# Questions at a leucine-and-charge helical face

How does a small antibody domain hold a surface that is greasy and charged at once? The target is a hemerythrin HHE cation binding domain-containing protein from Propionispora, and the binder is a nanobody. The target site is mostly helical: leucines L27, L34, L37, L43, L46 and L47 share it with H30 and with charged K23, E26, E33 and E50. A binder must fill the greasy parts without leaving charges unanswered.

All structures here, and every gain, loss or standstill in binding, are computed estimates; nothing was measured. Residues are numbered sequentially along each chain.

Target: MTFKVWNDNFSVNNPTMDADHQKMTELIGHLHELVTLQQNQSLISLLLNELVQHAESHFCREEQFLREIDSSDLEIQSIQHELYLEKVRECRAYIERGEYSKARQIVPFLNNWFLYHVETVDMKYKQ

Starting nanobody, the first working design: EVQLVESGGGVVQPGGSLRLSCVASRIPLVLLLIAWYRQTPGNQRDWLATIRVTGTTTYADSVKGRFTVSRDNAKNTVYLQMNSLRPEDTALYYCRDKIFDYWGQGTLVTVSS

Structure prediction before any mutation:
């Protein structure tokens, strides 16, 4: 599984959403490195909590934006956001159980799923 | 709460060198993603360099080859070694953590003859 890297082609021409999207990939990339290095479990858990908090805040801002522009994509976005958060929490559970190998396998998937979502779904609201 | 404190700024002649330090407190450095920025009056902060927990570094073209970022996890510190300094390097230099979005207060570097 190839680890996708942020580039300007992922921009949705919305500074707030672009900054949120870039922050997501920075957090996931850092998480990947800490898990690969098998850093202290409590430190990895702190980073995962920050990722969950950022994801929740970003999804809330994005859904509010979609609501403001009367987007027909609001429901599908909300469903995909919930599924994504479930996967992040699954990764956190593996770390809490000390299952680093399983968490390490999930992290590239979290990154690539997020960027695929931006590239295909979020692009529909690109101005 | 994370605090970042820069130090090592000062006045130096063109062609000189300085080493800046960014000390993190209350959280292990390995949890952070540290980058250096600089700012001149009336302008936005410009990104200069990033160092990852792996030791991998990236640099802005304007400083590549002259500036080197390094880390010492035992001292909870990131360094910016600045060589071949030019008057246009005169700025307020900041370290920033990109994970929790903390900024230091900055340290002033003045390059003048």

## CDR1 and CDR2 near H30 and E33

Binder L32, in CDR1, makes only slight contact with target H30. Binder R52, in CDR2, lies against target E33 and forms a salt bridge with it. How does the candidate L32W plus R52G change affinity for the target?

Result: It probably lowers it, and by a lot, in the prediction. No reliable placement emerges, so new contacts cannot be read. A likely factor is that glycine has no charge to offer E33, though the pair doesn't separate this from the bulk of tryptophan.

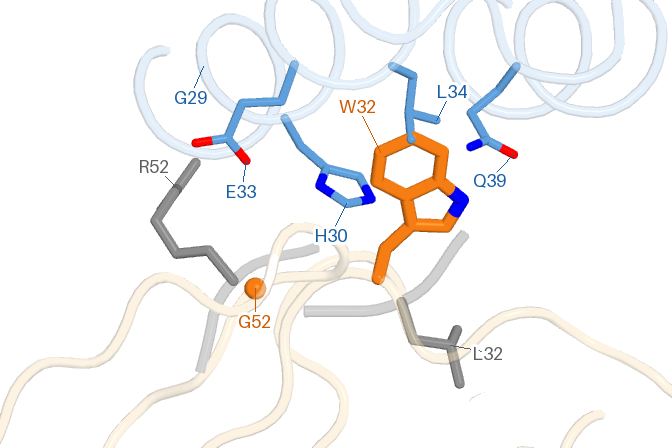
L32W and R52G laid onto the earlier pose, near target G29, H30, E33, L34 and Q39; old side chains are gray, new ones orange and target residues blue. The close-ups each come from a single predicted structure, whose polar contacts are dashed; the text follows the consensus of the predictions, so the two can differ.

Binder L31 packs against target L43, L46 and L47, and its backbone hydrogen-bonds to target H30. Binder F100, in CDR3, rests on target E50. Is the L31V, F100H variant worse at binding the target than the working design?

Result: Yes, it is predicted to be far worse, with no dependable interface. Valine is smaller than leucine and histidine more polar than phenylalanine, so lost greasy surface may contribute; neither substitution can be blamed alone.

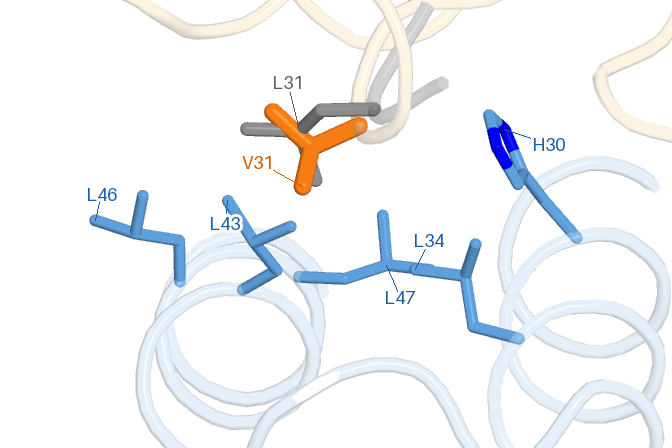
L31V beside target H30, L34, L43, L46 and L47.

Binder V53, in CDR2, nestles among target H30, E33, L34 and L37, next to the R52–E33 salt bridge. If I introduce R52P and V53I, does binding go down?

Result: Yes, it drops sharply in the model, and the pose is too uncertain to interpret. Proline, like glycine before it, cannot carry the positive charge that answers E33, which is a plausible reason. The effect of V53I is not isolated.

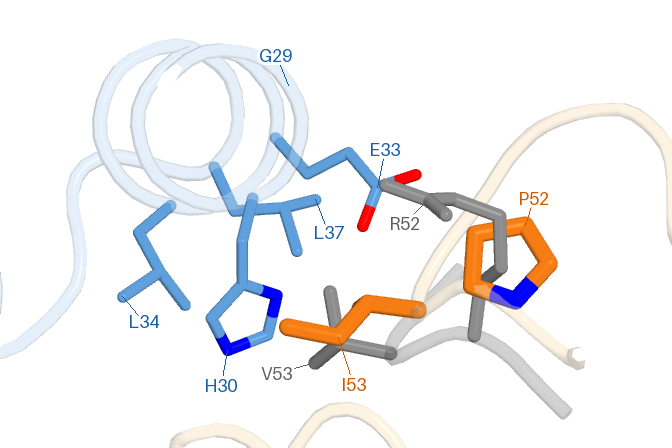
V53I and R52P near target G29, H30, E33, L34 and L37.

## CDR3 near K23 and E50, with its CDR1 and CDR2 neighbors

Binder D101, in CDR3, forms a salt bridge with target K23, while L32 still only grazes target H30. How does L32T plus D101Q change affinity for the target?

Result: The prediction is a large decrease, again without a trustworthy pose. Glutamine is polar but uncharged, so losing the partner for K23 is a reasonable suspect. L32T might also matter.

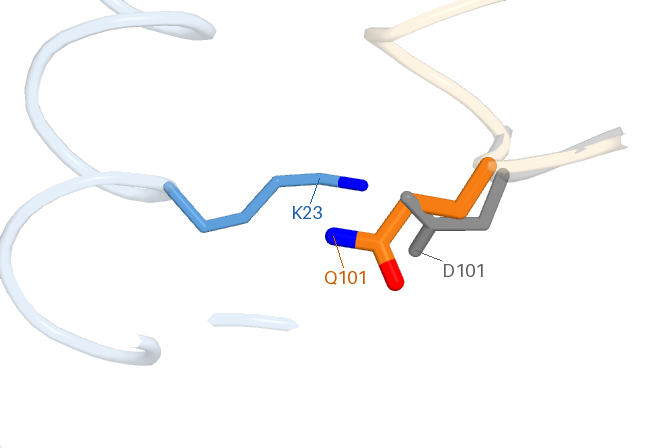
D101Q laid onto the earlier pose, beside target K23.

V53 touches target H30, E33, L34 and L37; F100 covers part of target E50. Is the V53P, F100L variant worse at binding the target than the working design?

Result: Yes, much worse by prediction, and the model finds no firm arrangement. V53P changes the side chain's shape and stiffens the backbone, while F100L removes an aromatic ring. Either could hurt, and the contacts don't say which does.

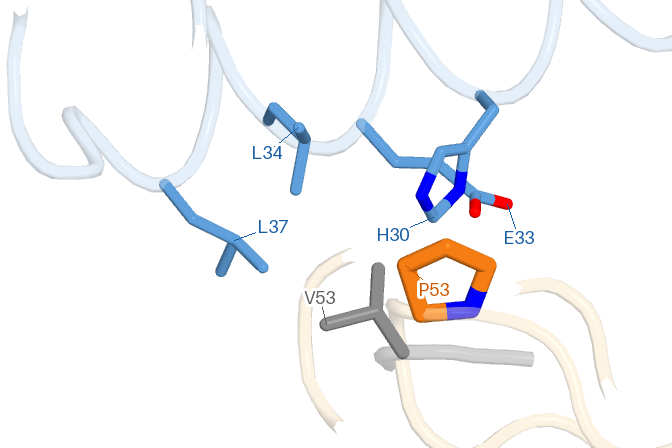
V53P laid onto the earlier pose, near target H30, E33, L34 and L37.

## Position 31 and the leucine patch

Binder V30 and L31 both hydrogen-bond to target H30 through their backbones, and the L31 side chain also packs on target L43, L46 and L47. If V30A and L31F come in together, does binding go down?

Result: Yes, the computed binding falls steeply, and no confident contacts remain to compare. Phenylalanine is greasy too, so greasiness alone seems not to be enough; its larger size may be a poor match, but V30A clouds the reading.

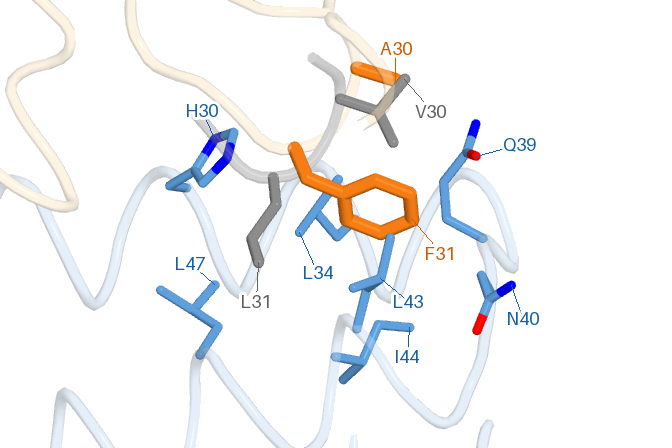
L31F and V30A near target H30, L34, Q39, N40, L43, I44 and L47.

Take a triple candidate: L31K at the leucine patch, T54I where binder T54 touches target E33, and D101H where D101 pairs with target K23. How does it change affinity for the target?

Result: It probably lowers it greatly, according to the model, which cannot place the complex with confidence. Lysine puts a charge among leucines, and histidine gives up the negative charge facing K23. Both are likely costs, but their shares are unknown.

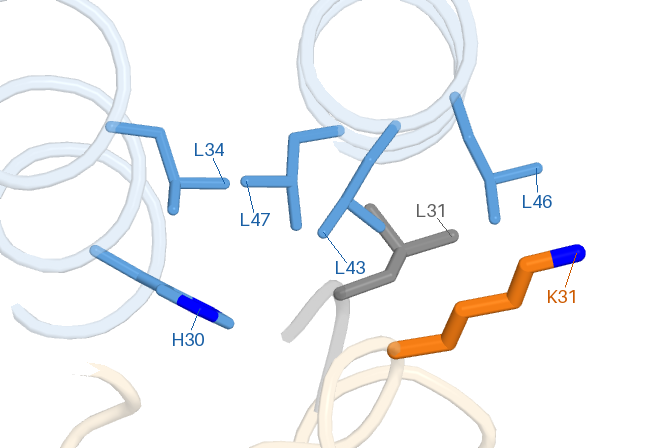
L31K beside target H30, L34, L43, L46 and L47.

Now L31V returns with two CDR3 substitutions, K98R and I99L. Binder K98 forms a salt bridge with target E26. I99 hydrogen-bonds to target K23 through its backbone and packs on target L27, H30 and L47. Is this variant worse at binding the target than the working design?

Result: No, it is predicted to be better. V31 loses the backbone bond to H30 and keeps only light contacts. R98 retains the salt bridge and also packs on E26; L99 keeps its backbone bond to K23 and packs on E26, L27 and H30. Binder L33 now reaches E26 as well. The fuller contact around E26 may explain the gain, though the three changes are not separated. V31, R98 and L99 are carried forward.

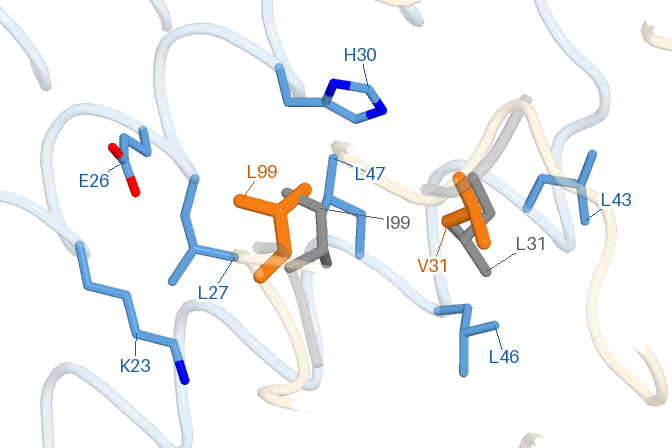
I99L and L31V near target K23, E26, L27, H30, L43, L46 and L47.

## The outer contacts at E33, E50 and L43

In the updated working design, T54 still touches target E33, and F100 packs on target L47 as well as E50. If I introduce T54K and F100Y, does binding go down?

Result: Yes, it drops by a large margin in the prediction, with no settled pose. The contacts don't explain this: a lysine near E33 might even be expected to help, and tyrosine keeps the aromatic ring while adding a polar group.

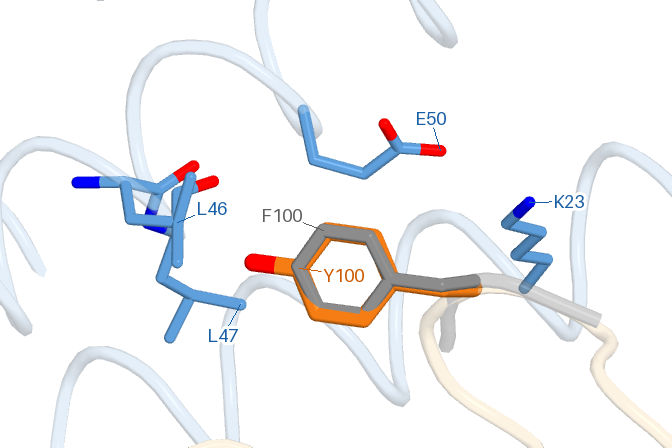
F100Y laid onto the earlier pose, near target K23, L46, L47 and E50.

Binder P28, in CDR1, packs on target L43, and V30 offers its backbone to target H30. How does P28F plus V30H change affinity for the target?

Result: It probably lowers it strongly, by the model's estimate, and no clear interface survives. Both new side chains are larger, so crowding is possible, but the pair leaves the cause open.

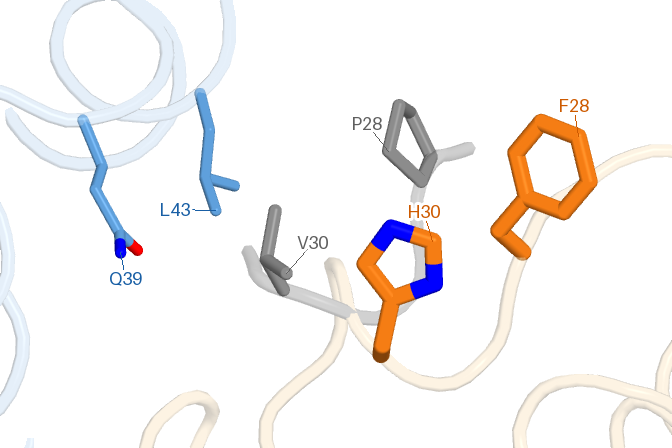
V30H and P28F near target Q39 and L43.

## Position 99 and the core around H30

Next comes V30L with V53Q and L99F. V30 makes its backbone bond to target H30, V53 packs on target H30, E33, L34 and L37, and L99 packs on target E26, L27 and H30 while its backbone bonds to K23. Is this variant worse at binding the target than the working design?

Result: Yes, far worse in the computed ranking, with no pose to rely on. V53Q places a polar group where a greasy one sat, and L99F is bulkier; either may contribute.

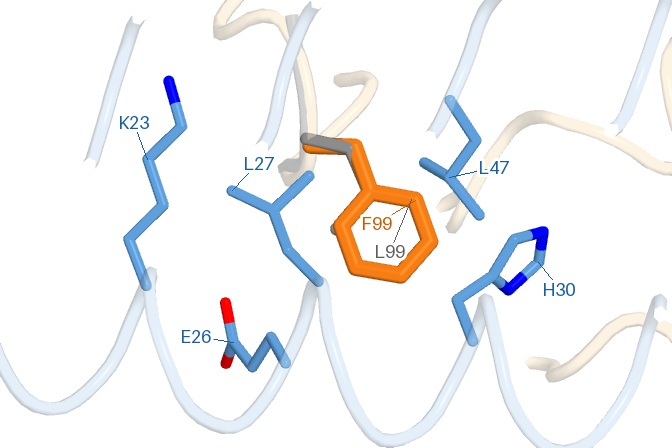
L99F laid onto the earlier pose, near target K23, E26, L27, H30 and L47.

If I introduce L32I, L99G and D101G, does binding go down? L32 barely meets target H30, L99 has the contacts just described, and D101 pairs with target K23.

Result: Yes, predicted binding falls heavily, and the placement is unreliable. Glycine removes both the greasy side chain at 99 and the negative charge at 101, a likely double loss. The part played by L32I is unknown.

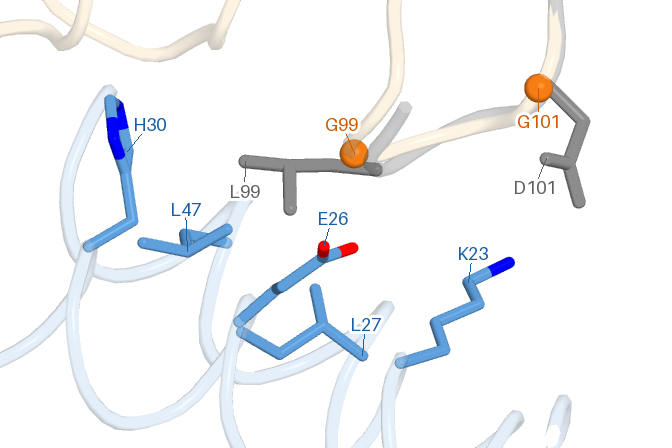
L99G and D101G laid onto the earlier pose, near target K23, E26, L27, H30 and L47.

R52 still holds its salt bridge with target E33, and V53 its place among H30, E33, L34 and L37. How does R52E plus V53I change affinity for the target?

Result: It probably lowers it by a wide margin in the model, which gives no confident pose. Glutamate would set one negative charge against another at E33, so repulsion is the likeliest reason, with V53I again untested alone.

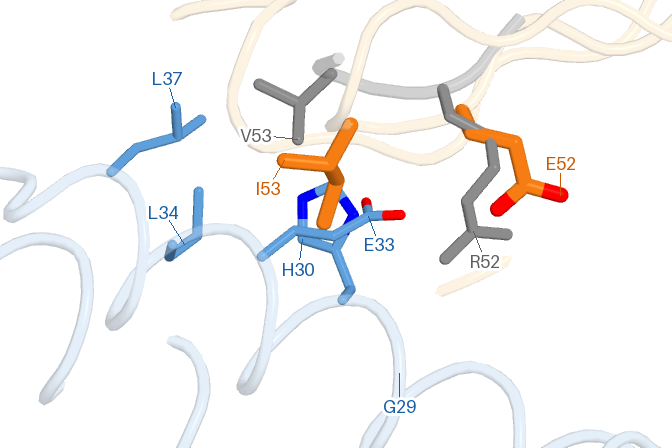
V53I and R52E laid onto the earlier pose, near target G29, H30, E33, L34 and L37.

Another triple candidate joins V30I, V31K and L99K. V30 contributes its backbone bond to target H30, V31 lightly touches target H30, L34, L43, L46 and L47, and L99 packs on E26, L27 and H30. Is it worse at binding the target than the working design?

Result: Yes, it is predicted to be far worse, without a convincing interface. Two lysines replace greasy side chains near target leucines, and burying those charges is probably costly.

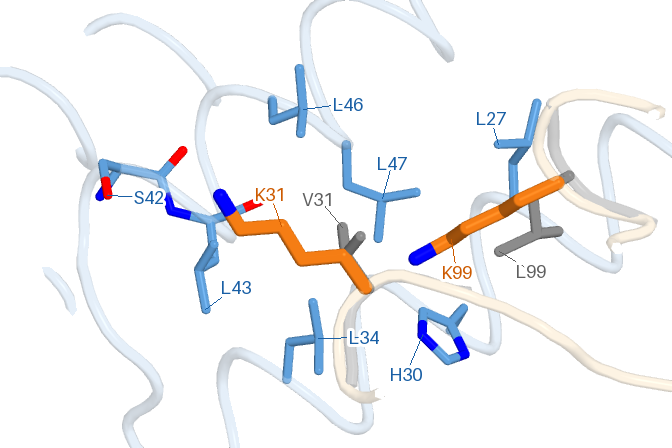
L99K and V31K laid onto the earlier pose, near target L27, H30, L34, S42, L43, L46 and L47.

## The L43 edge and the E26 charge

P28 packs on target L43, and V31 touches the leucine patch only lightly. If I introduce P28N and V31L, does binding go down?

Result: No, it goes up in the prediction. N28 still packs on L43. L31 regains the backbone bond to H30 and packs on L43 and L46, and V30 now also packs on target Q39. The larger leucine probably fills the patch better than valine, but P28N may share the credit. N28 and L31 join R98 and L99 in the working design.

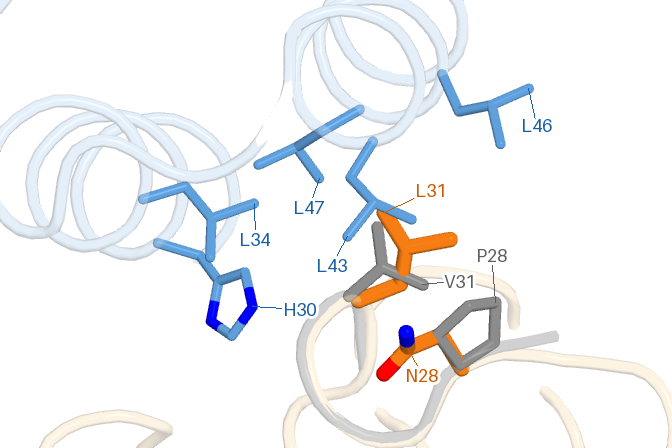
V31L and P28N near target H30, L34, L43, L46 and L47.

V53 packs on target H30, E33, L34 and L37; R98 packs on target E26 and forms a salt bridge with it. How does V53I plus R98T change affinity for the target?

Result: It probably lowers it greatly, by prediction, although here the pose can be read. I53 keeps H30, E33 and L37 but trades L34 for Q39. T98 only brushes K23 and E26, and its uncharged side chain cannot form the salt bridge. That loss is the clearer suspect, though the two changes came together.

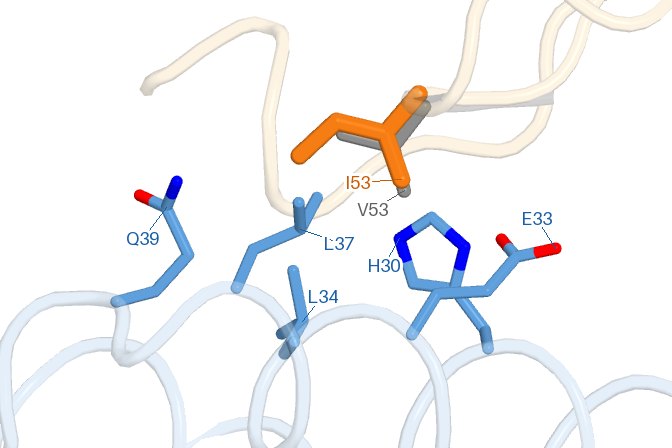
V53I near target H30, E33, L34, L37 and Q39.

The best design overall is therefore the one holding N28, R98 and L99, with leucine back at 31. It differs from the start by P28N, K98R and I99L, and is predicted to bind far better.

Final nanobody: EVQLVESGGGVVQPGGSLRLSCVASRINLVLLLIAWYRQTPGNQRDWLATIRVTGTTTYADSVKGRFTVSRDNAKNTVYLQMNSLRPEDTALYYCRDRLFDYWGQGTLVTVSS

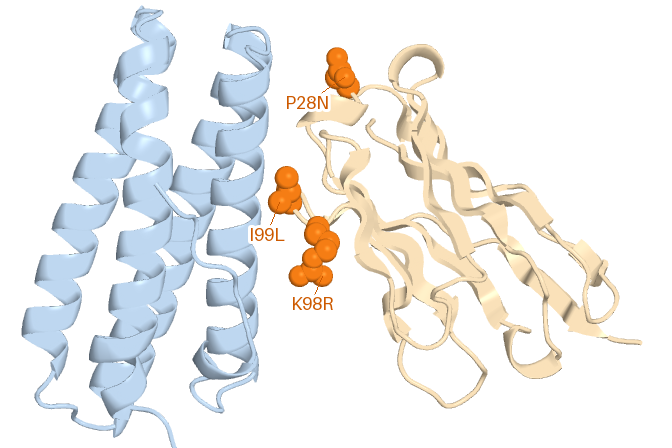
The whole final complex, with the target pale blue, the binder pale orange and the side chains that differ from the start shown as orange spheres.

## What the whole interface asks for

What does this target want from a binder? The predictions favor charges that match: a positive side chain at 52 for E33, a positive one at 98 for E26, and a negative one at 101 for K23. Every candidate lacking one of these fares far worse, though always alongside other substitutions.

Between the charges, they favor medium-sized greasy side chains. Leucine suits 31 and 99; valine at 31 appears in one improved design, while phenylalanine and lysine appear only in poor ones at either position. Valine at 53 and phenylalanine at 100 outlast every alternative tried, as do V30, L32 and T54, but none of these was tested alone. Position 28 tolerates asparagine against L43.

What is best avoided? Probably lysine among the leucines, glycine where a side chain does the work, and a negative charge facing E33. Whether the final design really binds remains an open question for experiment.